A phenylalanine on a helix, lying beside an open β-strand edge, is the landmark of this site on a TonB C-terminal domain-containing protein from Flavobacteriales. Facing it is a minibinder of 66 residues.

Target sequence: MKKLLIFAVLMTSVNIFSQEAASANQEKIDINNTIYEDIPDKAEFPGGINAFRNNFSQTFKAGKVNGRGQIKSEVRFVVDQQGMITDITTIGENKSMNKEMERAIKAMSKTKWIPAKIDGQPVKFRFKLPITINLEN

Starting binder sequence: EDDFFNPDDLREDDDFGIYIKLRREEDGRRYYIAFYTPDEVLVFYFDADPDGDNPKLKRVETYKRQ

Modelled complex:
Amino acid sequence: MKKLLIFAVLMTSVNIFSQEAASANQEKIDINNTIYEDIPDKAEFPGGINAFRNNFSQTFKAGKVNGRGQIKSEVRFVVDQQGMITDITTIGENKSMNKEMERAIKAMSKTKWIPAKIDGQPVKFRFKLPITINLEN
Amino acid sequence: EDDFFNPDDLREDDDFGIYIKLRREEDGRRYYIAFYTPDEVLVFYFDADPDGDNPKLKRVETYKRQ
């Protein structure tokens, strides 16, 4: 009796379902090191914008600013995940204006702020606050 | 009071920000701090303070824009 040879066409289905690995590397965003600037749940001064305005107006000492005419400046600061203010800097040409803006923000840092959030998670948030002063003689 | 805040000093393109006008006095500097939004300006007025250490709030006013 001759042995029957069965030829099977083996499709090497090495990867019938190719697992697309193009998105297998999900990069985790390090929310602890990212500083956000343009998100819906921004950091807030406790009591909201009106409380901020009231506190700033009573904290900022415009009498400490020297110079002439119109002076433009911008203060930048970070509210961290605990509501603490960090990274206070100013952009402006008038030294007394910059000094007073930084002092005022630092004084307001004694109050714990409400941190910014993404999906309920506290994140760092940078404020950029433009200020113009007109110094009349 | 002769207020030196003039609502007509506002420019159309000043949508947001803090605007301060300061005038020198013999006993310090008198000023206001104005907070701008598209709809309104909220103004805090302060009396002259010789050292600028203890600004005394005089009044608060709101001006509608447009």
């Amino acid at each position: 009796m001759k042995k029957l040879l069965i030829f099977a066409v083996l499709m090497t289905s090495v990867n019938i379902f190719s697992q697309e690995a193009a998105s297998a590397n999900q990069e985790k965003i390090d929310i602890n090191n990212t500083i956000y600037e343009d998100i819906p749940d921004k950091a807030e001064f406790p009591g909201g914008i009106n409380a901020f305005r009231n506190n700033f107006s009573q904290t900022f000492k415009a009498g400490k600013v020297n110079g002439r005419g119109q002076i433009k400046s911008e203060v930048r600061f970070v509210v961290d995940q605990q509501g603490m203010i960090t990274d206070i800097t100013t952009i402006g040409e008038n030294k007394s204006m910059n000094k007073e803006m930084e002092r005022a923000i630092k004084a307001m840092s004694k109050t714990k702020w409400i941190p910014a959030k993404i999906d309920g998670q506290p994140v760092k948030f940078r404020f950029k606050l433009p200020i113009t002063i007109n110094l009349e003689n | 009071e002769d207020d030196f805040f003039n609502p007509d000093d506002l420019r159309e393109d000043d949508d947001f920000g803090i605007y301060i006008k300061l005038r020198r006095e013999e006993d310090g500097r008198r000023y206001y701090i104005a907070f701008y939004t598209p709809d309104e300006v909220l103004v805090f007025y302060f009396d002259a303070d010789p050292d600028g250490d203890n600004p005394k709030l005089k009044r608060v006013e709101t001006y509608k824009r447009q």

The landmark is the target's Phe56. The binder's first strand pairs with the target strand from Pro130 to Glu136, while its second and third strands cover the helix carrying the target's Arg53, Phe56 and Ser57. Every structure and every shift in binding here comes from computation, not from experiment. Each mutant is built from and compared with the incumbent, the best design so far.

## Leu22 to Phe

The binder's Leu22, on the first strand, rests against the target's Ala62 and Leu135 and forms backbone hydrogen bonds with Asn134 and Glu136. With Phe in its place, predicted binding is essentially unchanged, and Leu stays. Phe keeps those contacts and also reaches the target's Gly63, but a few contacts elsewhere lapse. The position seems to accept extra bulk without profiting from it.

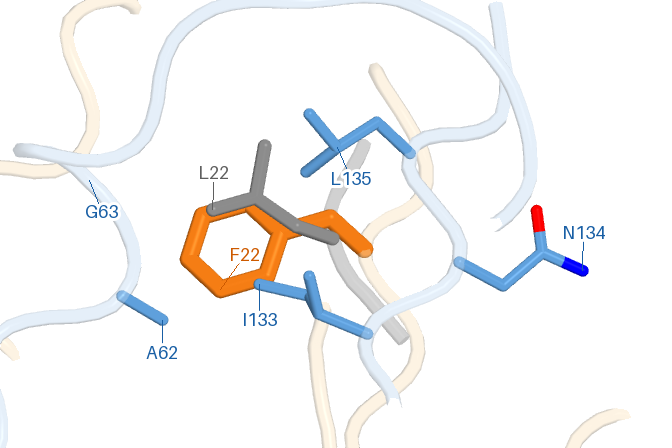
Leu22 to Phe, with the old side chain gray, the new one orange and the target's residues, including Ala62, Gly63 and Leu135, blue. Throughout, dashed lines are the polar contacts of just the one model drawn; some don't hold up in repeat predictions, and the text doesn't count them.

## Ile20 to Gln

On the same strand, Ile20 lies among the target's Phe60, Ile131 and Ile133, its backbone paired with Thr132 and Asn134. The Gln mutant is inferior by the score. Gln touches the target's Ala62 instead of the three nonpolar residues, and the pairing with Thr132 goes. A polar amide probably suits this oily patch poorly.

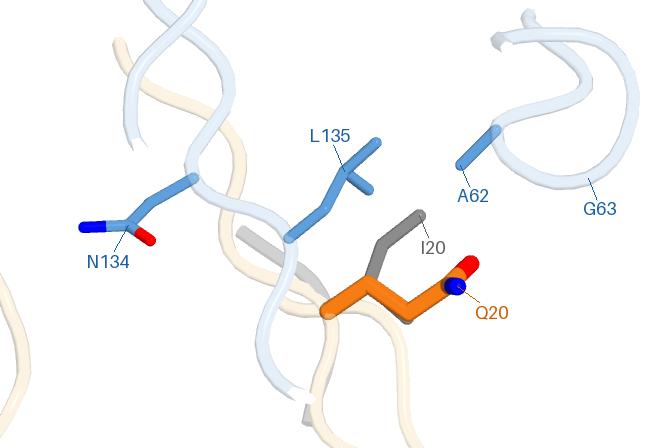
Ile20 to Gln near the target's Ala62 and Asn134, with the old binder laid onto the new pose.

## Ile18 to Met

The binder's Ile18, also on the first strand, meets the target's Phe56, Leu129 and Ile131 and pairs with Pro130 and Thr132. Predicted binding is weaker with Met. The pairing survives, but the Leu129 contact is lost, and the binder's Phe35 leaves the target's Phe56. Since Met is also nonpolar, the branched shape of Ile likely matters.

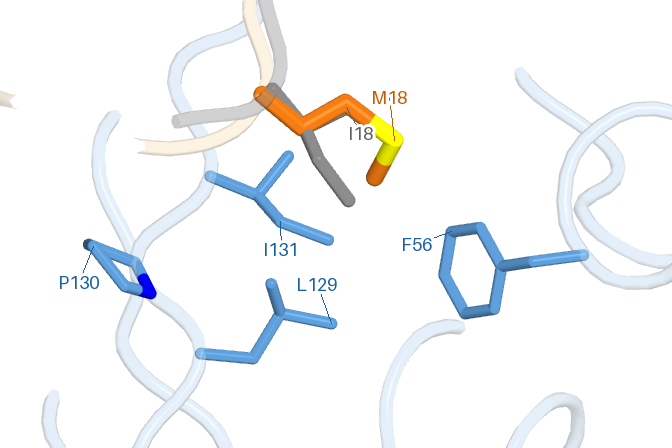
Ile18 to Met among the target's Phe56, Leu129, Pro130 and Ile131.

## Asp53 to Trp

From a binder loop, Asp53 forms a salt bridge with the target's Lys64 and a backbone hydrogen bond to Lys61. The Trp mutant is about level by the score and is not kept. Its ring lies against Lys64 and both polar links disappear, so one kind of contact may roughly pay for another.

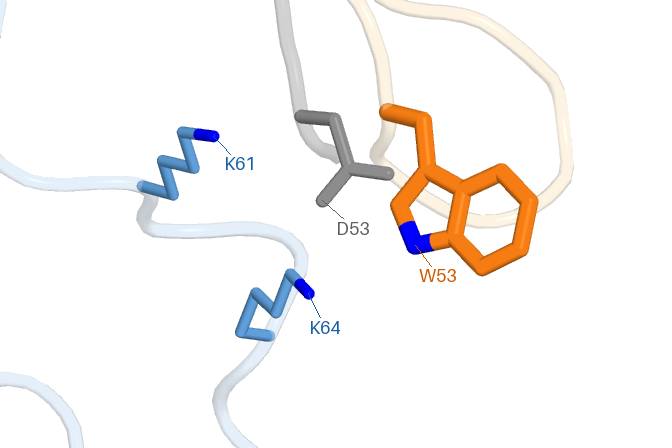
Asp53 to Trp beside the target's Lys61 and Lys64.

## Asp51 to Ala

In the same loop, Asp51 only grazes the target's Lys64. Replacing it with Ala gives stronger predicted binding, and this mutant becomes the incumbent. Ala merely brushes the target's Gly63 and Lys64. Elsewhere, among other shifts, the binder's Phe46 gains the target's Gln58. The contacts offer no clear explanation for the gain.

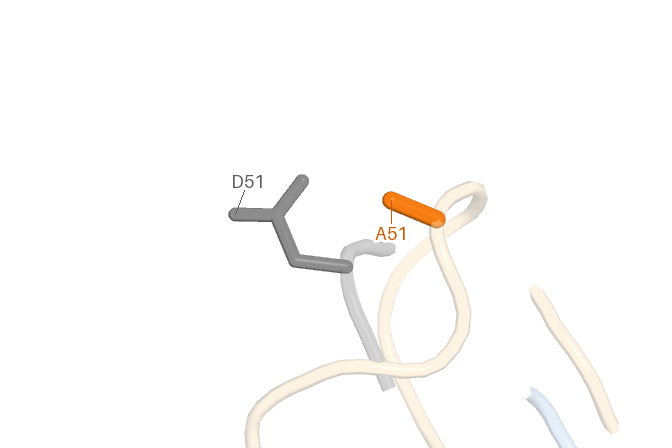
Asp51 to Ala, with no target residue close enough to be drawn.

## Arg11 to Pro

Arg11, in the loop before the binder's first strand, has no lasting contact with the target. The Pro mutant is superior by the score, so Pro11 joins Ala51 in the incumbent. Pro only skims the target's Thr132, but the binder's Asp14 and Phe16 now settle against the target's Pro130. Proline restricts the backbone and may hold this loop in a useful shape. Some contacts lapse, including that of the binder's Ile20 with the target's Ile131.

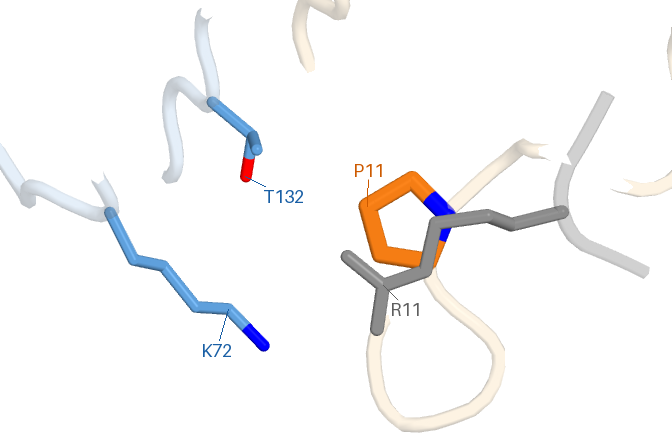
Arg11 to Pro near the target's Lys72 and Thr132, with the old binder laid onto the new pose.

## Phe16 to Leu and Ile20 to Glu

The binder's loop residue Phe16 leans on the target's Pro130, and Ile20 sits against the target's Phe60 and Ile133. With Leu and Glu in their places, predicted binding is far weaker. No reliable bound arrangement emerges, so there are no new contacts to read. Burying a charge is costly, which makes Glu20 the likelier cause, although the replacements are not tested apart.

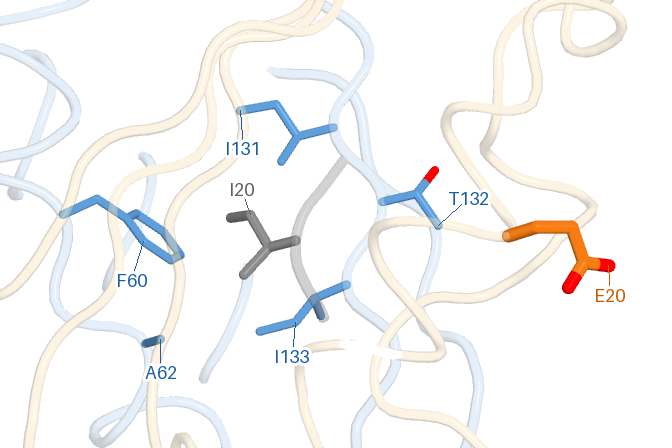
Ile20 to Glu, laid onto the earlier design's pose near the target's Phe60, Ile131 and Ile133.

## Lys21 to Arg and Phe46 to Thr

On the binder's first strand, Lys21 forms a salt bridge with the target's Glu136; on its third, Phe46 covers the target's Ser57. The double mutant is inferior by the score. Arg preserves the salt bridge, whereas Thr makes no steady contact, and the binder's Phe35 also loses Ser57. Reduced cover over the helix is the more plausible cause.

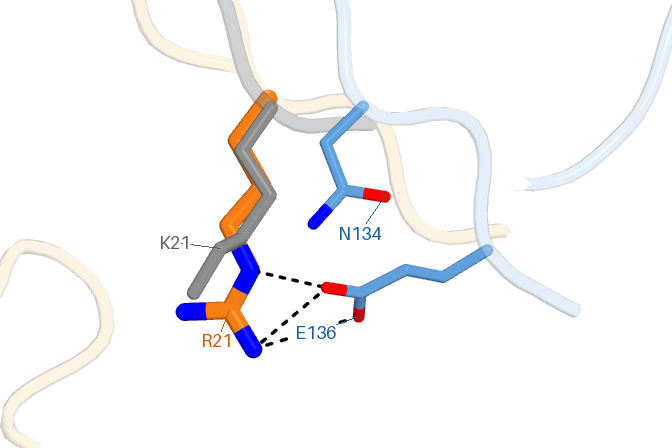
Lys21 to Arg beside the target's Asn134 and Glu136.

## Arg29 to Ile and Leu42 to Ile

In the incumbent, Arg29 on the second strand has no stable target partner, and Leu42 on the third lies against the target's Arg53. Predicted binding is stronger with Ile at both, and both are carried forward. Ile29 just brushes the target's Gly63, and Ile42 stays on Arg53. New hydrogen bonds join the binder's Arg24 and Ala51 to the target's Gly63 and Lys64, respectively. Ile favors strand geometry and may steady the sheet, but neither replacement can take the credit alone.

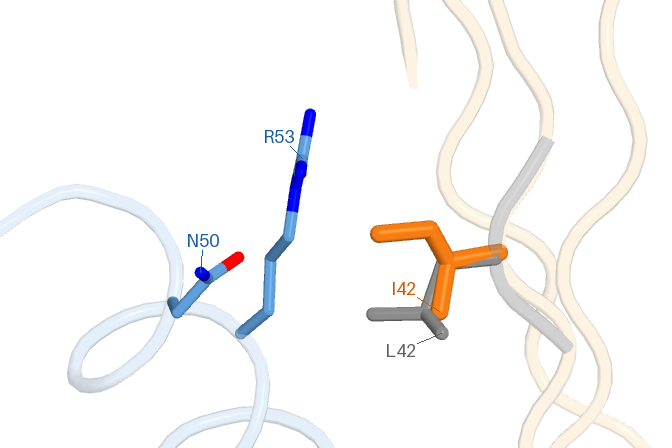
Leu42 to Ile beside the target's Asn50 and Arg53.

## Ile33 to Val

The binder's Ile33, on the second strand, touches the target's Ser57. Shortening it to Val leaves predicted binding about the same, and Ile remains. Val still reaches Ser57, although the hydrogen bond from the binder's Arg24 goes. The extra methyl group of Ile appears to add little.

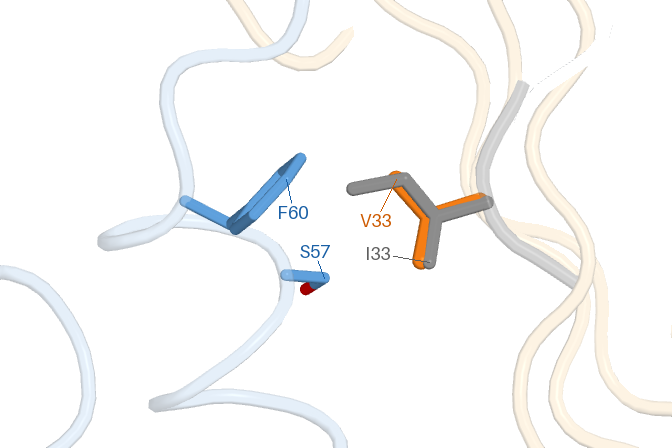
Ile33 to Val near the target's Ser57 and Phe60.

## Phe35 to Trp

Further along that strand, Phe35 spans the target's Arg53, Phe56 and Ser57. By the score, Trp roughly ties with the incumbent and is not adopted. The larger ring adds the target's Phe52 and Leu129 and makes a hydrogen bond to Ser57. There seems to be room for either aromatic, but more contacts need not mean stronger predicted binding.

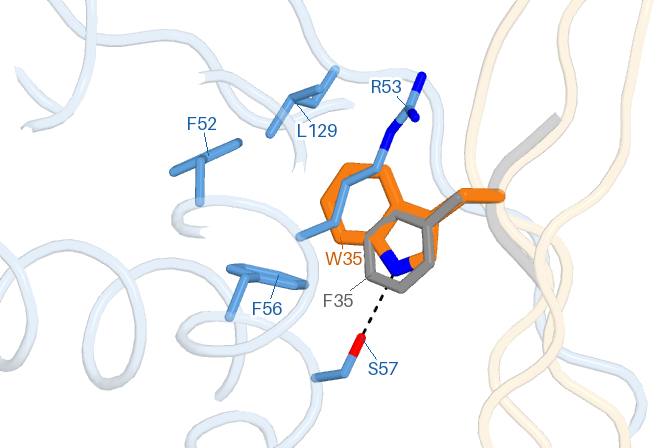
Phe35 to Trp among the target's Phe52, Arg53, Phe56, Ser57 and Leu129.

## Asp13 to Pro and Ile29 to Glu

The binder's loop residue Asp13 forms a salt bridge with the target's Lys72, while Ile29 scarcely reaches the target's Gly63. This mutant proves inferior by the score. Glu29 is as marginal a contact as Ile, but Pro13 gives up the salt bridge, and the binder's Asp14 leaves the target's Pro130. The lost charge pair, an altered loop or a less stable second strand could each contribute.

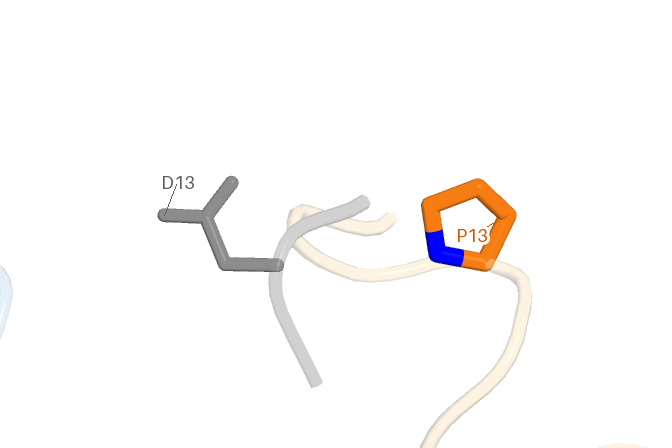
Asp13 to Pro, with the old binder laid onto the new pose and no target residue near enough to be drawn.

## Ile20 to Gln and Phe35 to Lys

The binder's Ile20 contacts the target's Phe60 and Ile133, and its Phe35 covers the helix around the target's Phe56. With Gln and Lys there, the mutant is far inferior by the score, and the binder cannot be placed with confidence. Gln20 was already unfavorable alone in an earlier design. Lys35 may compound this by removing a ring and bringing positive charge near the target's Arg53.

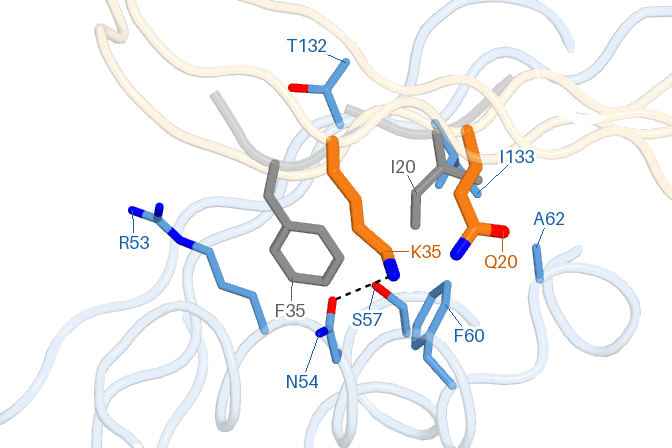
Ile20 to Gln and Phe35 to Lys, shown with the target's Arg53, Ser57, Phe60 and Ile133.

## Ile18 to His

The incumbent's Ile18 still nestles among the target's Phe56, Leu129 and Ile131. His makes predicted binding far weaker. It retains the same neighbors and backbone pairing, while the binder's Asp13 and Asp14 lose the target's Lys72 and Pro130. As with Met, shape probably matters, and burying a polar ring may add a further cost.

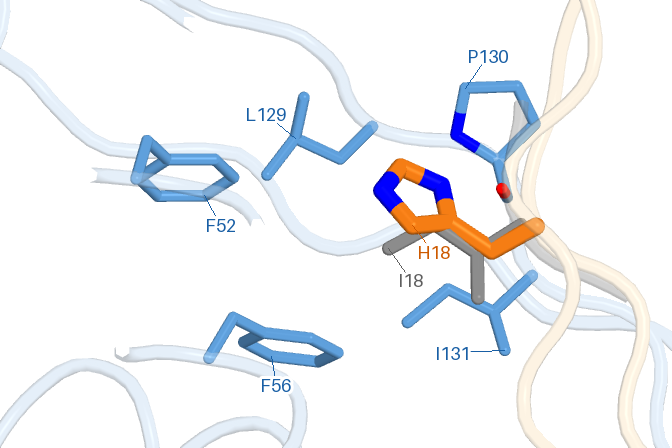
Ile18 to His among the target's Phe52, Phe56, Leu129 and Ile131.

## Gly17 to Met and Thr37 to Tyr

Gly17 on the binder's first strand and Thr37 on its second make only glancing contact with the target's Pro130 and Arg53, respectively. Predicted binding is weaker for the mutant. Met reaches the target's Leu129, and Tyr lies against Arg53 and hydrogen-bonds to it. However, the binder's Asp14 and Phe16 leave Pro130, and its Glu40 loses a salt bridge with Arg53. The added bulk seems to displace more useful contacts than it supplies.

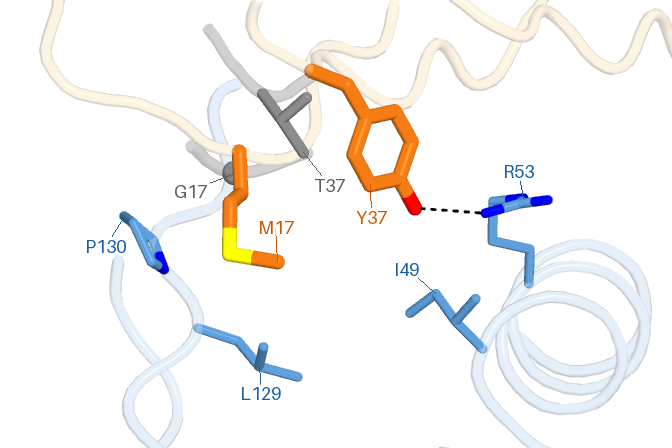
Gly17 to Met and Thr37 to Tyr near the target's Ile49, Arg53, Leu129 and Pro130.

## Pro11 to Thr and Ile42 to Tyr

The binder's Pro11 skims the target's Thr132, and its Ile42 rests on the target's Arg53. By the score, the Thr and Tyr mutant is inferior. Tyr stays on Arg53, but Thr has no steady contact. The binder's Phe16 leaves the target's Pro130, and its Glu12 replaces Asp13 as the partner of the target's Lys72. This fits a loop-shaping role for Pro11, though Tyr42 may share the blame.

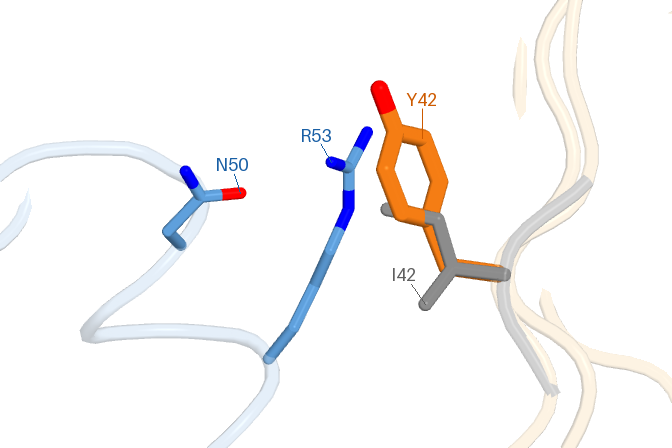
Ile42 to Tyr beside the target's Asn50 and Arg53.

## What the predictions favor

The best design overall carries Arg11 to Pro, Arg29 to Ile, Leu42 to Ile and Asp51 to Ala. Its predicted binding is far stronger than that of the start, and its interface is modelled with confidence.

Final binder sequence: EDDFFNPDDLPEDDDFGIYIKLRREEDGIRYYIAFYTPDEVIVFYFDADPAGDNPKLKRVETYKRQ

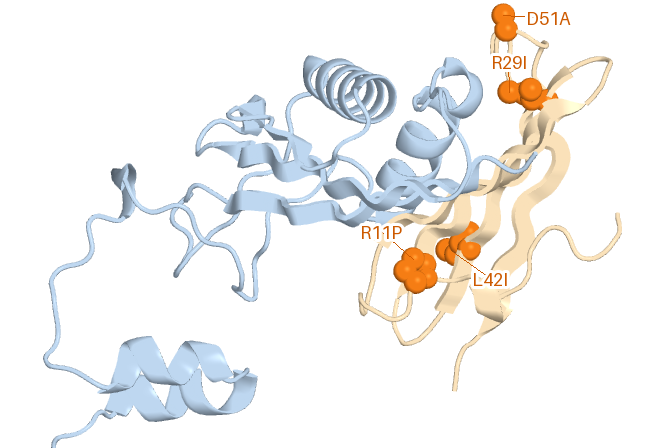
The whole final complex, with the target pale blue, the binder pale orange and the side chains that differ from the start as orange spheres.

The predictions favor a binder strand paired with the target's edge from Pro130 to Glu136. On it, branched nonpolar Ile18 and Ile20 face the patch around the target's Phe56 and Phe60, and positive residues at 21 and 23 meet the target's Glu136. Over the helix, they favor nonpolar cover, with aromatics at binder positions 35, 44 and 46. There is some latitude: Leu or Phe serves at 22, Ile or Val at 33, and Phe or Trp at 35.

Around this core, the favored binder has Pro11, Ala51 and the pair Ile29 and Ile42, and keeps acidic Asp13 and Glu40 opposite the target's Lys72 and Arg53. The predictions argue against Met at 18 and, less certainly because the replacements came in pairs, against shrinking position 46 or enlarging 17 and 37. Above all, they disfavor polar or charged side chains in place of Ile18 and Ile20.